# Reading a nanobody interface on a Chitinophaga DUF7878 protein

The surface this nanobody covers is mostly helical, with exposed leucines bordered by charged side chains and short loops. It belongs to a DUF7878 domain-containing protein from Chitinophaga. All structures and binding effects described here are computed, and none is measured.

Target sequence: MVKITFQITDTPTADTGLDALAYMEGDMQIHLHNTLFVSLPRTLLLDFAGFAQRWLDNHETSPSAYLPMNQEEAVLSIEKAGAGHYRITAANAEKGDFPPVKEEHVAEAFAKFLDELEKELRK

Starting nanobody: EVQLVESGGGLVQPGGSLRLSCVGSGRDSRMNLAGWYRQAPGQEPEFLARILLGGSTNYADSVKGRFTISRDLAKSTVYLQMDYLKPEDTAVYYCNAYFLNPSQLAWGQGTQVTVSS

Computed backbone of the complex, before any changes:
């Protein structure tokens, strides 16, 4: 199971332009198997949305690592680990054993993240 | 790298209508977020409308009810339908869009709209 949560640190208004939204930040948490795997503070949420959408569109040909546009090193990687399974790694991951996750659980978590982000932008 | 090109501007009489188009080009044709702005001479740019990830829209109060934003993801195009135009709507109109693959914000070069008798 994969669960992604986030809290926007500067809530946009209806009049916020796309240029301001491109740099909107939030604190993001990823849970694997109901256990906190990584916290990603000050994440550019639309930038991560781009990574999530690219993965949903074609994760076989897309980069398996999320390199934020404002950073020099990848913060998250999703690599195939057997049929229909992916291993998620992160530089600042919590210590522990995090077995591979199913493809459909990654897809569901990314789709839900995109949907929740859309709901926040409508407020 | 993606580029945006606006079109559809021109001269129109008060009370008339125009439809602006903003076409994205490049490898990724998906415009997941897009917006329209305008700038009259000597003024700050004014937000008009945006269309969000799932298709929800927001409008500035100054144009609500008169302007309508829409998009066609297959054509990588966003539109601004402008009705009941007034001389105060005279400005250069700009589109912008946030593309998710790769993550990139782009602006168009602008199209002039002039509302005059």
């Amino acid at each position: 199971m994969v669960k992604i949560t986030f809290q926007i640190t500067d809530t946009p208004t209806a009049d916020t332009g796309l240029d301001a939204l491109a740099y909107m930040e939030g604190d993001m948490q990823i849970h694997l198997h109901n256990t906190l795997f990584v916290s990603l503070p000050r994440t550019l949420l639309l930038d991560f949305a781009g990574f999530a959408q690219r993965w949903l569109d074609n994760h076989e040909t897309s980069p398996s690592a999320y390199l934020p546009m404002n950073q020099e090193e990848a913060v998250l990687s999703i690599e195939k680990a057997g049929a229909g399974h992916y291993r998620i790694t992160a530089a600042n991951a919590e210590k522990g054993d995090f077995p591979p996750v199913k493809e459909e659980h990654v897809a569901e978590a990314f789709a839900k993240f995109l949907d929740e982000l859309e709901k926040e932008l409508r407020k | 790298e993606v580029q945006l090109v606006e079109s559809g501007g021109g001269l129109v009489q008060p009370g008339g209508s125009l439809r602006l188009s903003c076409v994205g080009s490049g490898r990724d044709s998906r415009m997941n977020l897009a917006g329209w702005y305008r700038q009259a001479p000597g003024q700050e740019p004014e937000f008009l409308a945006r269309i969000l990830l799932g298709g929800s829209t927001n409008y500035a109060d100054s144009v609500k009810g008169r302007f309508t934003i829409s998009r066609d993801l297959a054509k990588s195009t966003v539109y601004l339908q402008m009705d009941y135009l007034k001389p105060e709507d005279t400005a250069v109109y700009y589109c912008n869009a946030y593309f998710l693959n790769p993550s990139q914000l782009a602006w168009g070069q602008g199209t002039q709209v002039t509302v005059s008798s």

Numbering runs sequentially along each chain, without an antibody numbering scheme. Each design is built on and compared with the template, the best design so far.

## 1. Binder position 30

Is tyrosine in place of Arg30 beneficial, detrimental or neutral? It is predicted to be neutral, so the template stays. Arg30, in CDR1, forms a salt bridge with target Asp57 that tyrosine cannot make. The bridge may be dispensable, although the variant's placement on the target is uncertain.

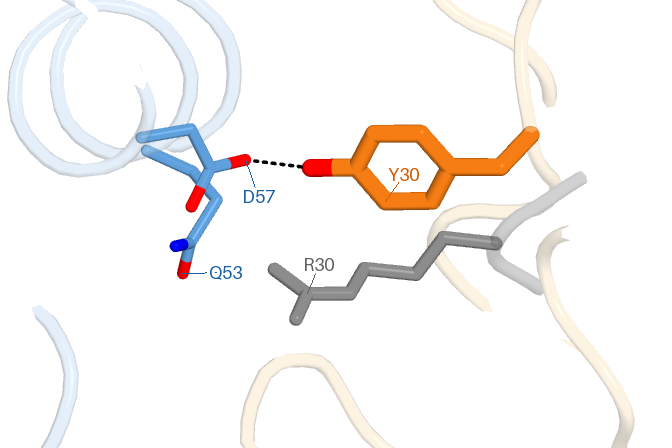
Tyrosine in place of Arg30 near target Gln53 and Asp57, with the old side chain gray, the new one orange and target residues blue. Throughout, dashed lines are the polar contacts of just the one model drawn; only those that persist from model to model count as bonds in the text.

## 2. Binder positions 53 and 56

Do lysine in place of Leu53 and proline in place of Ser56 strengthen or weaken binding? They are predicted to weaken it. In the template's CDR2, Leu53 rests against target Leu117, and Ser56 hydrogen-bonds to target Glu118 and Arg122. Lysine brings charge to a greasy contact and proline removes a hydroxyl. Either could matter, and no reliable bound structure emerges.

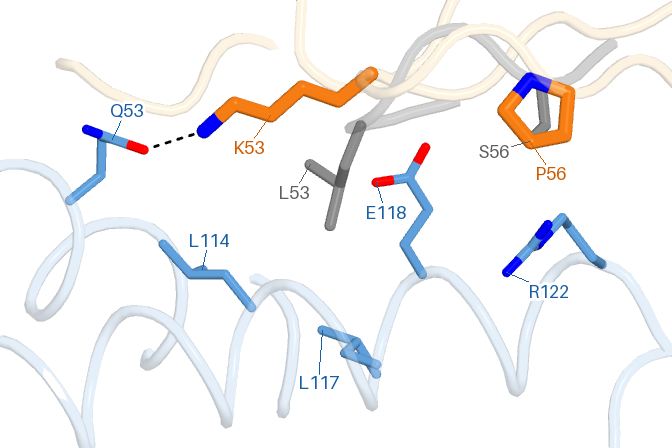
Lysine in place of Leu53 and proline in place of Ser56, near target Leu117, Glu118 and Arg122.

## 3. Binder positions 33 and 103

Imagine proline in place of Leu33 and asparagine in place of Ser103: how would affinity compare? Predicted affinity is lower. Leu33 in CDR1 lies against target Leu18 and Leu46, while Ser103 in CDR3 hydrogen-bonds to target Asp47. The variant cannot be placed with confidence, but lost hydrophobic contact or a poorer polar fit could be responsible.

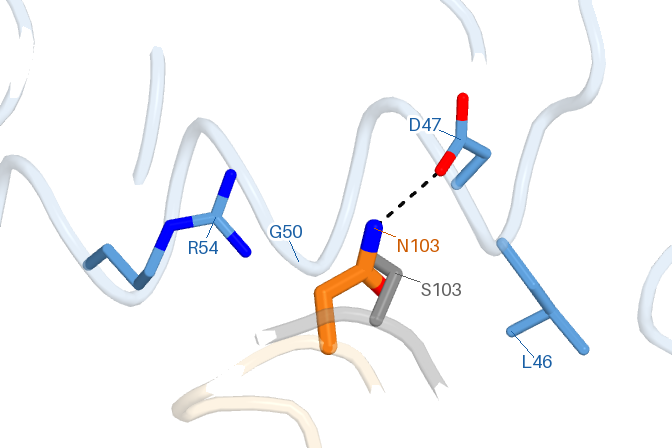
Asparagine in place of Ser103, near target Leu46, Asp47 and Arg54.

## 4. Binder position 50

True or false: methionine in place of Arg50 would favor binding? True, as predicted, and this design becomes the template. Arg50, in CDR2, hydrogen-bonds to the backbone of target Ala14 and Thr16 and touches target Leu21. Methionine keeps only the leucine contact, while binder Phe47 and Tyr98 newly meet target Gly17 and Leu18, respectively. An uncharged, flexible side chain seems to suit this hydrophobic patch well enough to outweigh the lost hydrogen bonds.

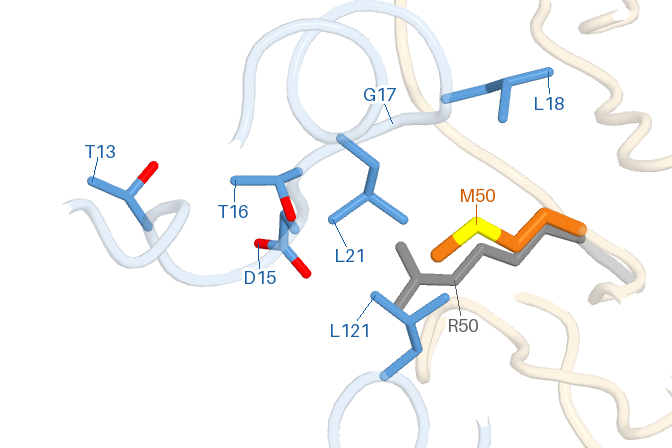
Methionine in place of Arg50, near target Thr16, Gly17, Leu18 and Leu21.

## 5. Binder positions 56 and 100

Does a design with lysine in place of Ser56 and proline in place of Leu100 outperform the template? No, its predicted binding is far worse. Ser56 bonds to target Glu118 and Arg122. Leu100, in CDR3, covers target Ala49, Gly50 and Gln53, and its backbone bonds to target Arg54. Proline could distort that loop, and lysine might repel the nearby target Arg122, but the new arrangement is unresolved.

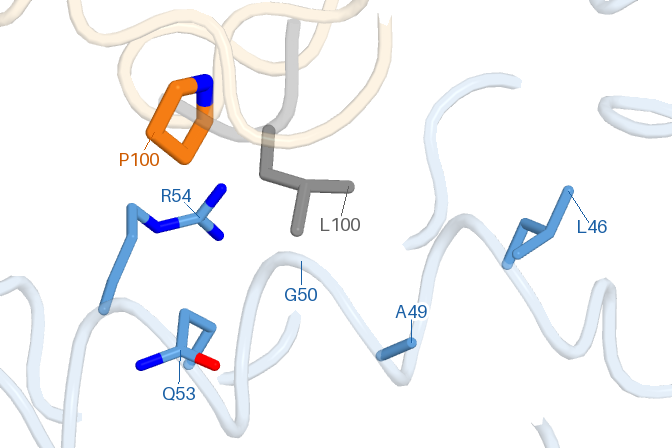
Proline in place of Leu100, near target Ala49, Gly50, Gln53 and Arg54.

## 6. Binder positions 33 and 56

Should a design with valine in place of Leu33 and proline in place of Ser56 be a priority to make? No, predicted binding falls sharply, and no dependable bound structure emerges. The shorter valine may fail to reach target Leu18 and Leu46. Proline has neither serine's hydroxyl nor its backbone NH to offer target Glu118. Their separate effects are unknown.

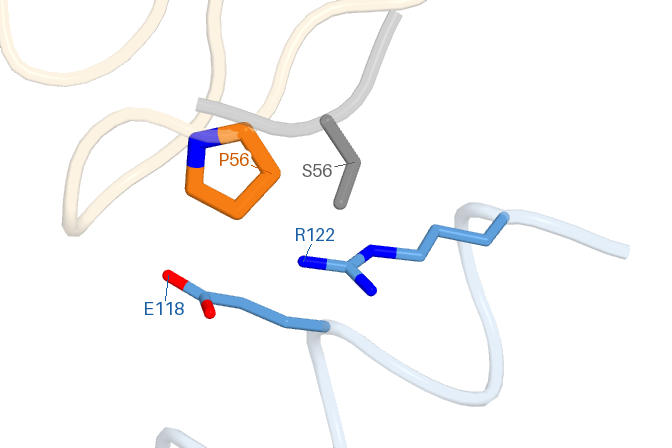
Proline in place of Ser56, near target Glu118 and Arg122.

## 7. Binder positions 52 and 55

Are isoleucine in place of Leu52 and tyrosine in place of Gly55 beneficial, detrimental or neutral? Together they are predicted to be detrimental. Leu52 nestles among target Glu118, Leu121 and Arg122, while Gly55 only grazes Glu118. Different branching or added bulk may upset this CDR2 turn, though the variant's position is too uncertain to tell.

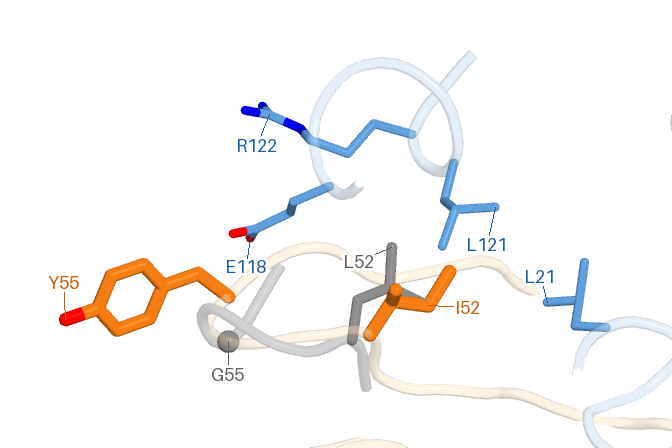
Isoleucine in place of Leu52 and tyrosine in place of Gly55, near target Glu118, Leu121 and Arg122.

## 8. Binder positions 96 and 100

Do glycine in place of Asn96 and tryptophan in place of Leu100 strengthen or weaken binding? They are predicted to strengthen it, and both enter the template. Tryptophan keeps leucine's contacts with target Ala49, Gly50 and Gln53, and exchanges a backbone bond to target Arg54 for a hydrogen bond to the backbone of target Leu46. Small helix residues plausibly leave room for its broad ring. Glycine gives up most of Asn96's contact with target Leu18, which binder Tyr37 and Met50 now press against. This design alone cannot apportion the gain.

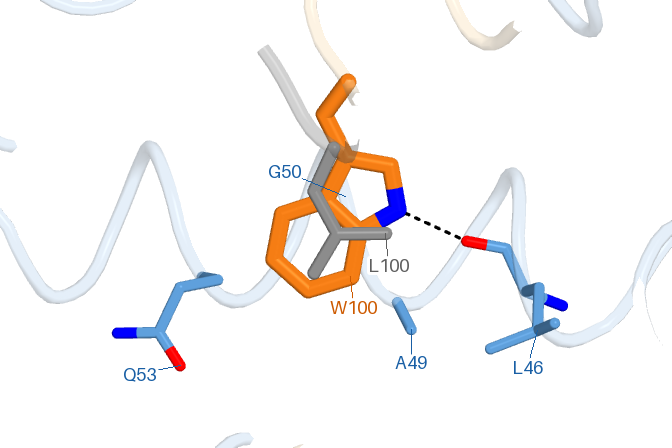
Tryptophan in place of Leu100, near target Leu46, Ala49, Gly50 and Gln53.

## 9. Binder positions 29 and 32

With phenylalanine in place of Ser29 and aspartate in place of Asn32, how would affinity compare? It is predicted to be lower. Neither CDR1 position touches the target consistently, before or after. Binder Leu53 loses a backbone hydrogen bond to target Glu118, so the effect may be indirect.

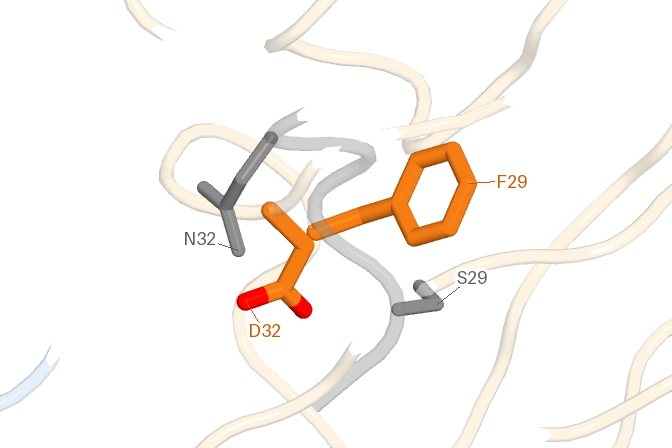
Phenylalanine in place of Ser29 and aspartate in place of Asn32, with no target residue close enough to draw.

## 10. Binder positions 34 and 54

True or false: tyrosine in place of Ala34 and arginine in place of Gly54 would favor binding? False, they are predicted to disfavor it. Tyrosine loses alanine's faint contact with target Leu18. Arginine keeps glycine's backbone bond to target Glu118, reaches target Leu114 and forms a salt bridge with target Asp115. However, binder Trp100 loses its hold on target Leu46, Ala49 and Gln53. The new contacts apparently do not repay that disturbance.

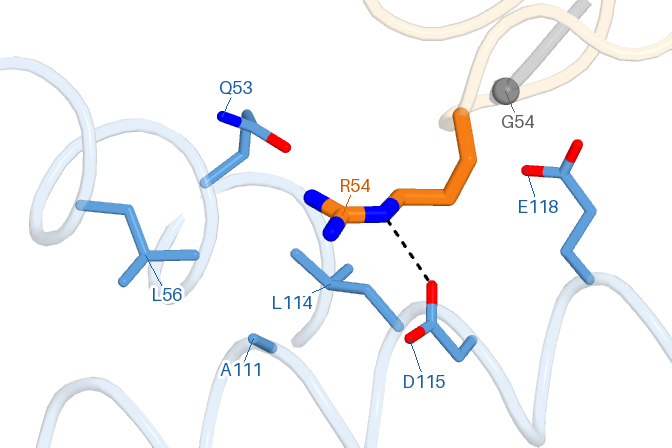
Arginine in place of binder Gly54, near target Leu114, Asp115 and Glu118.

## 11. Binder positions 53 and 101

Does a design with histidine in place of Leu53 and lysine in place of Asn101 outperform the template? Yes, it is predicted to bind better and becomes the template. Leu53 touches target Leu46 and bonds through its backbone to target Glu118. Histidine instead lies along target Leu114, Leu117 and Glu118 and hydrogen-bonds to the Leu114 backbone, which suits a ring that is both flat and polar. Lysine stays against target Arg54 without asparagine's hydrogen bond. Binder Gly55 also gains a backbone bond to target Glu118. The credit belongs to the pair.

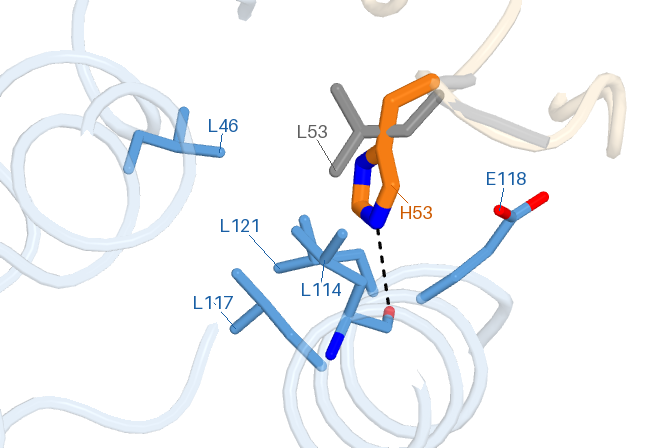
Histidine in place of Leu53, near target Leu114, Leu117 and Glu118.

## 12. Binder positions 55 and 98

Should serine in place of Gly55 with isoleucine in place of Tyr98 be a priority? No, predicted binding drops steeply. Serine loses glycine's backbone bond to target Glu118, perhaps because the turn needs glycine's flexibility. Isoleucine, in CDR3, touches target Leu18 and Ala22 but gives up tyrosine's contact with Leu46. Binder Trp100 also loses its hydrogen bond to that residue.

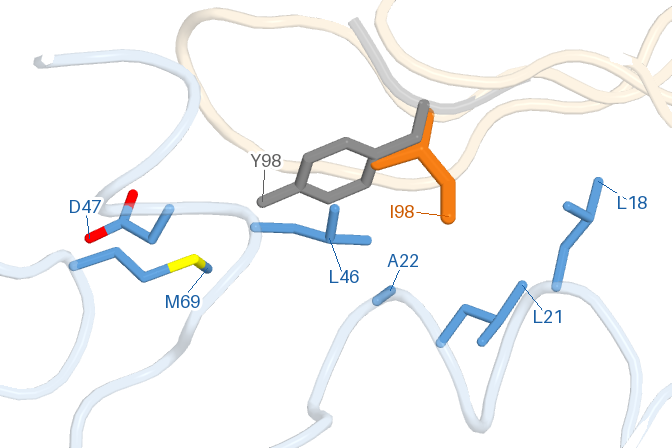
Isoleucine in place of Tyr98, near target Leu18, Ala22 and Leu46.

## 13. Binder positions 31 and 103

Are histidine in place of Met31 and methionine in place of Ser103 beneficial, detrimental or neutral? They are predicted to be strongly detrimental. Met31 has no lasting target contact, whereas Ser103 donates a hydrogen bond to target Asp47 that methionine's side chain cannot. That loss is a plausible cause, though the variant has no trustworthy bound structure.

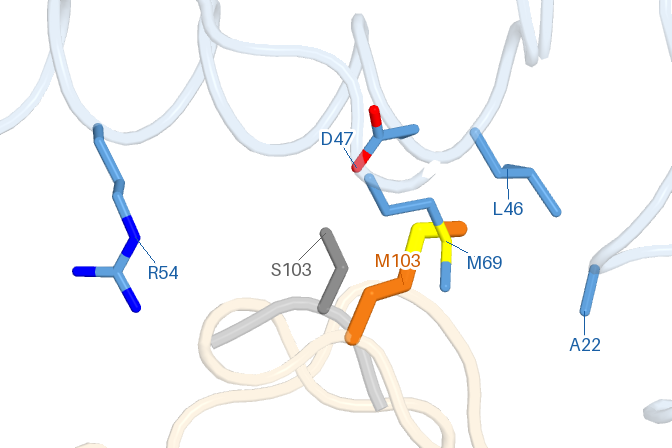
Methionine in place of Ser103, near target Asp47, Arg54 and Met69.

## 14. Binder position 58

Does aspartate in place of Asn58 strengthen or weaken binding? It is predicted to weaken it. Asn58, in CDR2, hydrogen-bonds to the backbone of target Leu121, while aspartate makes no lasting contact. The two are similar in shape, but only asparagine can donate a bond to a backbone carbonyl, which likely explains the difference.

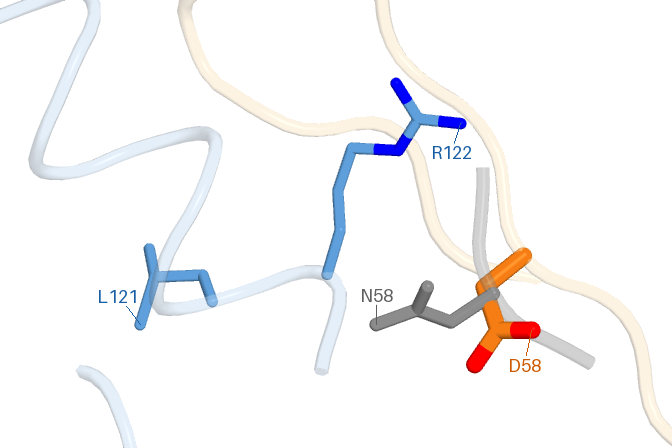
Aspartate in place of Asn58, near target Leu121 and Arg122.

## 15. Binder position 103

Imagine only glycine in place of Ser103: how would affinity compare? Predicted affinity is much lower. The hydrogen bond to target Asp47 disappears, leaving glycine just brushing Asp47 and Met69, and binder Trp100 loses its bond to target Leu46. This lone substitution suggests that the serine both grips the target and steadies CDR3.

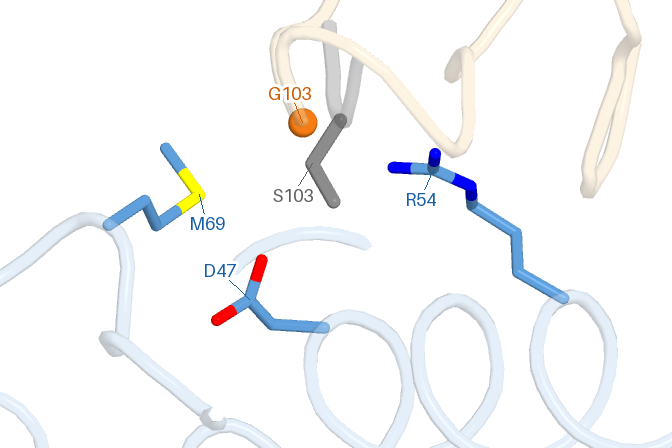
Glycine in place of Ser103, near target Asp47, Arg54 and Met69.

## 16. Binder positions 55 and 103

True or false: glutamate in place of Gly55 and glutamine in place of Ser103 would favor binding? False, they are predicted to disfavor it heavily. Glutamate puts negative charge where glycine's backbone bonds to target Glu118. Glutamine can donate hydrogen bonds but may be too long to replace serine at target Asp47. Both explanations are tentative because the variant cannot be reliably positioned.

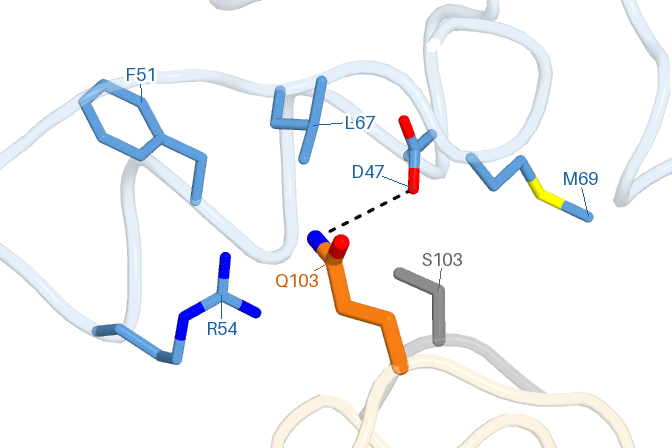
Glutamine in place of Ser103, near target Asp47, Phe51 and Arg54.

## 17. Binder position 96

Does a design with asparagine in place of Gly96 outperform the template? Yes, it is predicted to bind far better and becomes the template. Restoring the original asparagine fills the space against target Leu18 that glycine scarcely reaches. Binder Phe47 gains contact with target Asp15 and Gly17, and binder Asn58 bonds to the backbone of target Lys123, although Arg30 loses its salt bridge to target Asp57. In hindsight, design 8 probably gains from tryptophan despite its glycine.

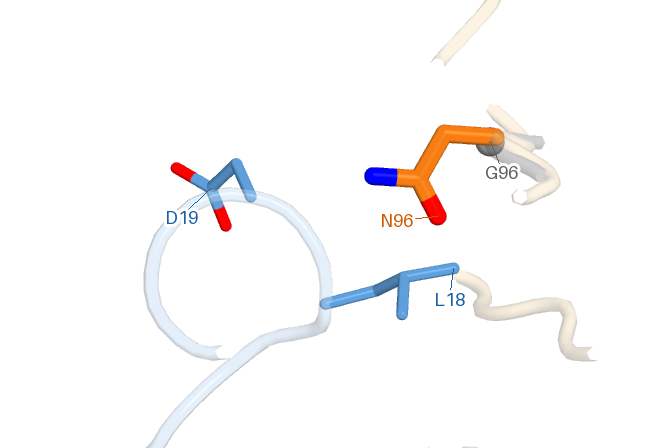
Asparagine in place of Gly96, near target Leu18 and Asp19.

## 18. Binder positions 98 and 101

Should tryptophan in place of Tyr98 with proline in place of Lys101 be a priority? No, predicted binding falls a long way. The larger ring keeps target Ala22 but leaves Leu18 and Leu46 for Asp47 and Met69. Proline still touches target Arg54 but loses the salt bridge that Lys101 now makes with target Asp57. Binder Trp100 again loses its bond to target Leu46, suggesting that CDR3 has shifted.

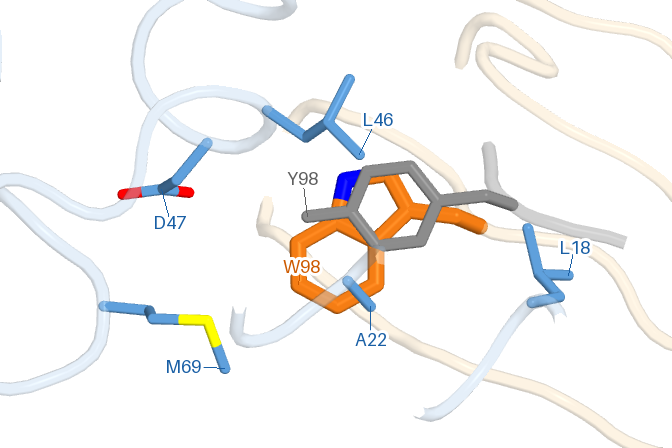
Tryptophan in place of Tyr98, near target Leu18, Ala22, Leu46, Asp47 and Met69.

## The resulting binder

Design 17 is the best overall, with a confidently modelled interface and far better predicted binding than the start. It carries methionine in place of Arg50, histidine in place of Leu53, tryptophan in place of Leu100 and lysine in place of Asn101.

Final nanobody: EVQLVESGGGLVQPGGSLRLSCVGSGRDSRMNLAGWYRQAPGQEPEFLAMILHGGSTNYADSVKGRFTISRDLAKSTVYLQMDYLKPEDTAVYYCNAYFWKPSQLAWGQGTQVTVSS

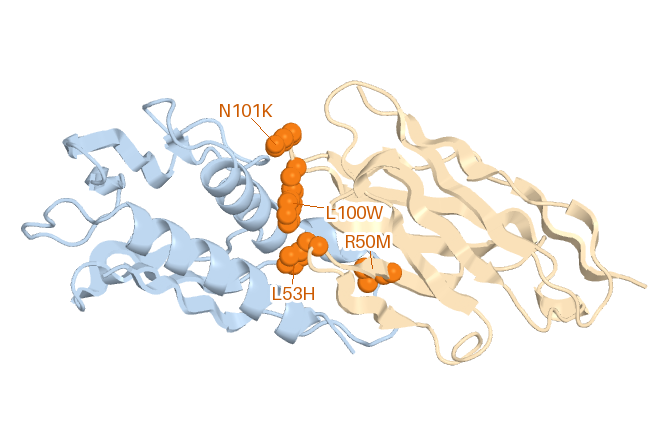
The whole final complex, with the target pale blue, the binder pale orange and the side chains that differ from the start as orange spheres.

## What this target wants

The predictions favor close, uncharged cover over target Leu18, Leu21 and Leu46, supplied by binder Leu33, Met50, Asn96 and Tyr98. On the neighboring helix they favor binder Trp100, a broad ring over target Ala49 and Gly50 that also bonds to the Leu46 backbone. Small, polar Ser103 serves target Asp47, and Lys101 pairs with target Asp57.

Along the target's final helix, the favored CDR2 has Leu52 against target Leu121, a polar ring at position 53, and compact Gly54, Gly55 and Ser56 bonding to target Glu118. Binder position 58 calls for a hydrogen-bond donor.

The predictions argue against removing the side chain at binder position 96 or 103, or placing aspartate at 58. Prolines at contact positions, larger residues in the glycine turn and replacements for Tyr98 also fare poorly, though only ever in combination with other substitutions. Added contacts are not enough when they come at the cost of Trp100's fit.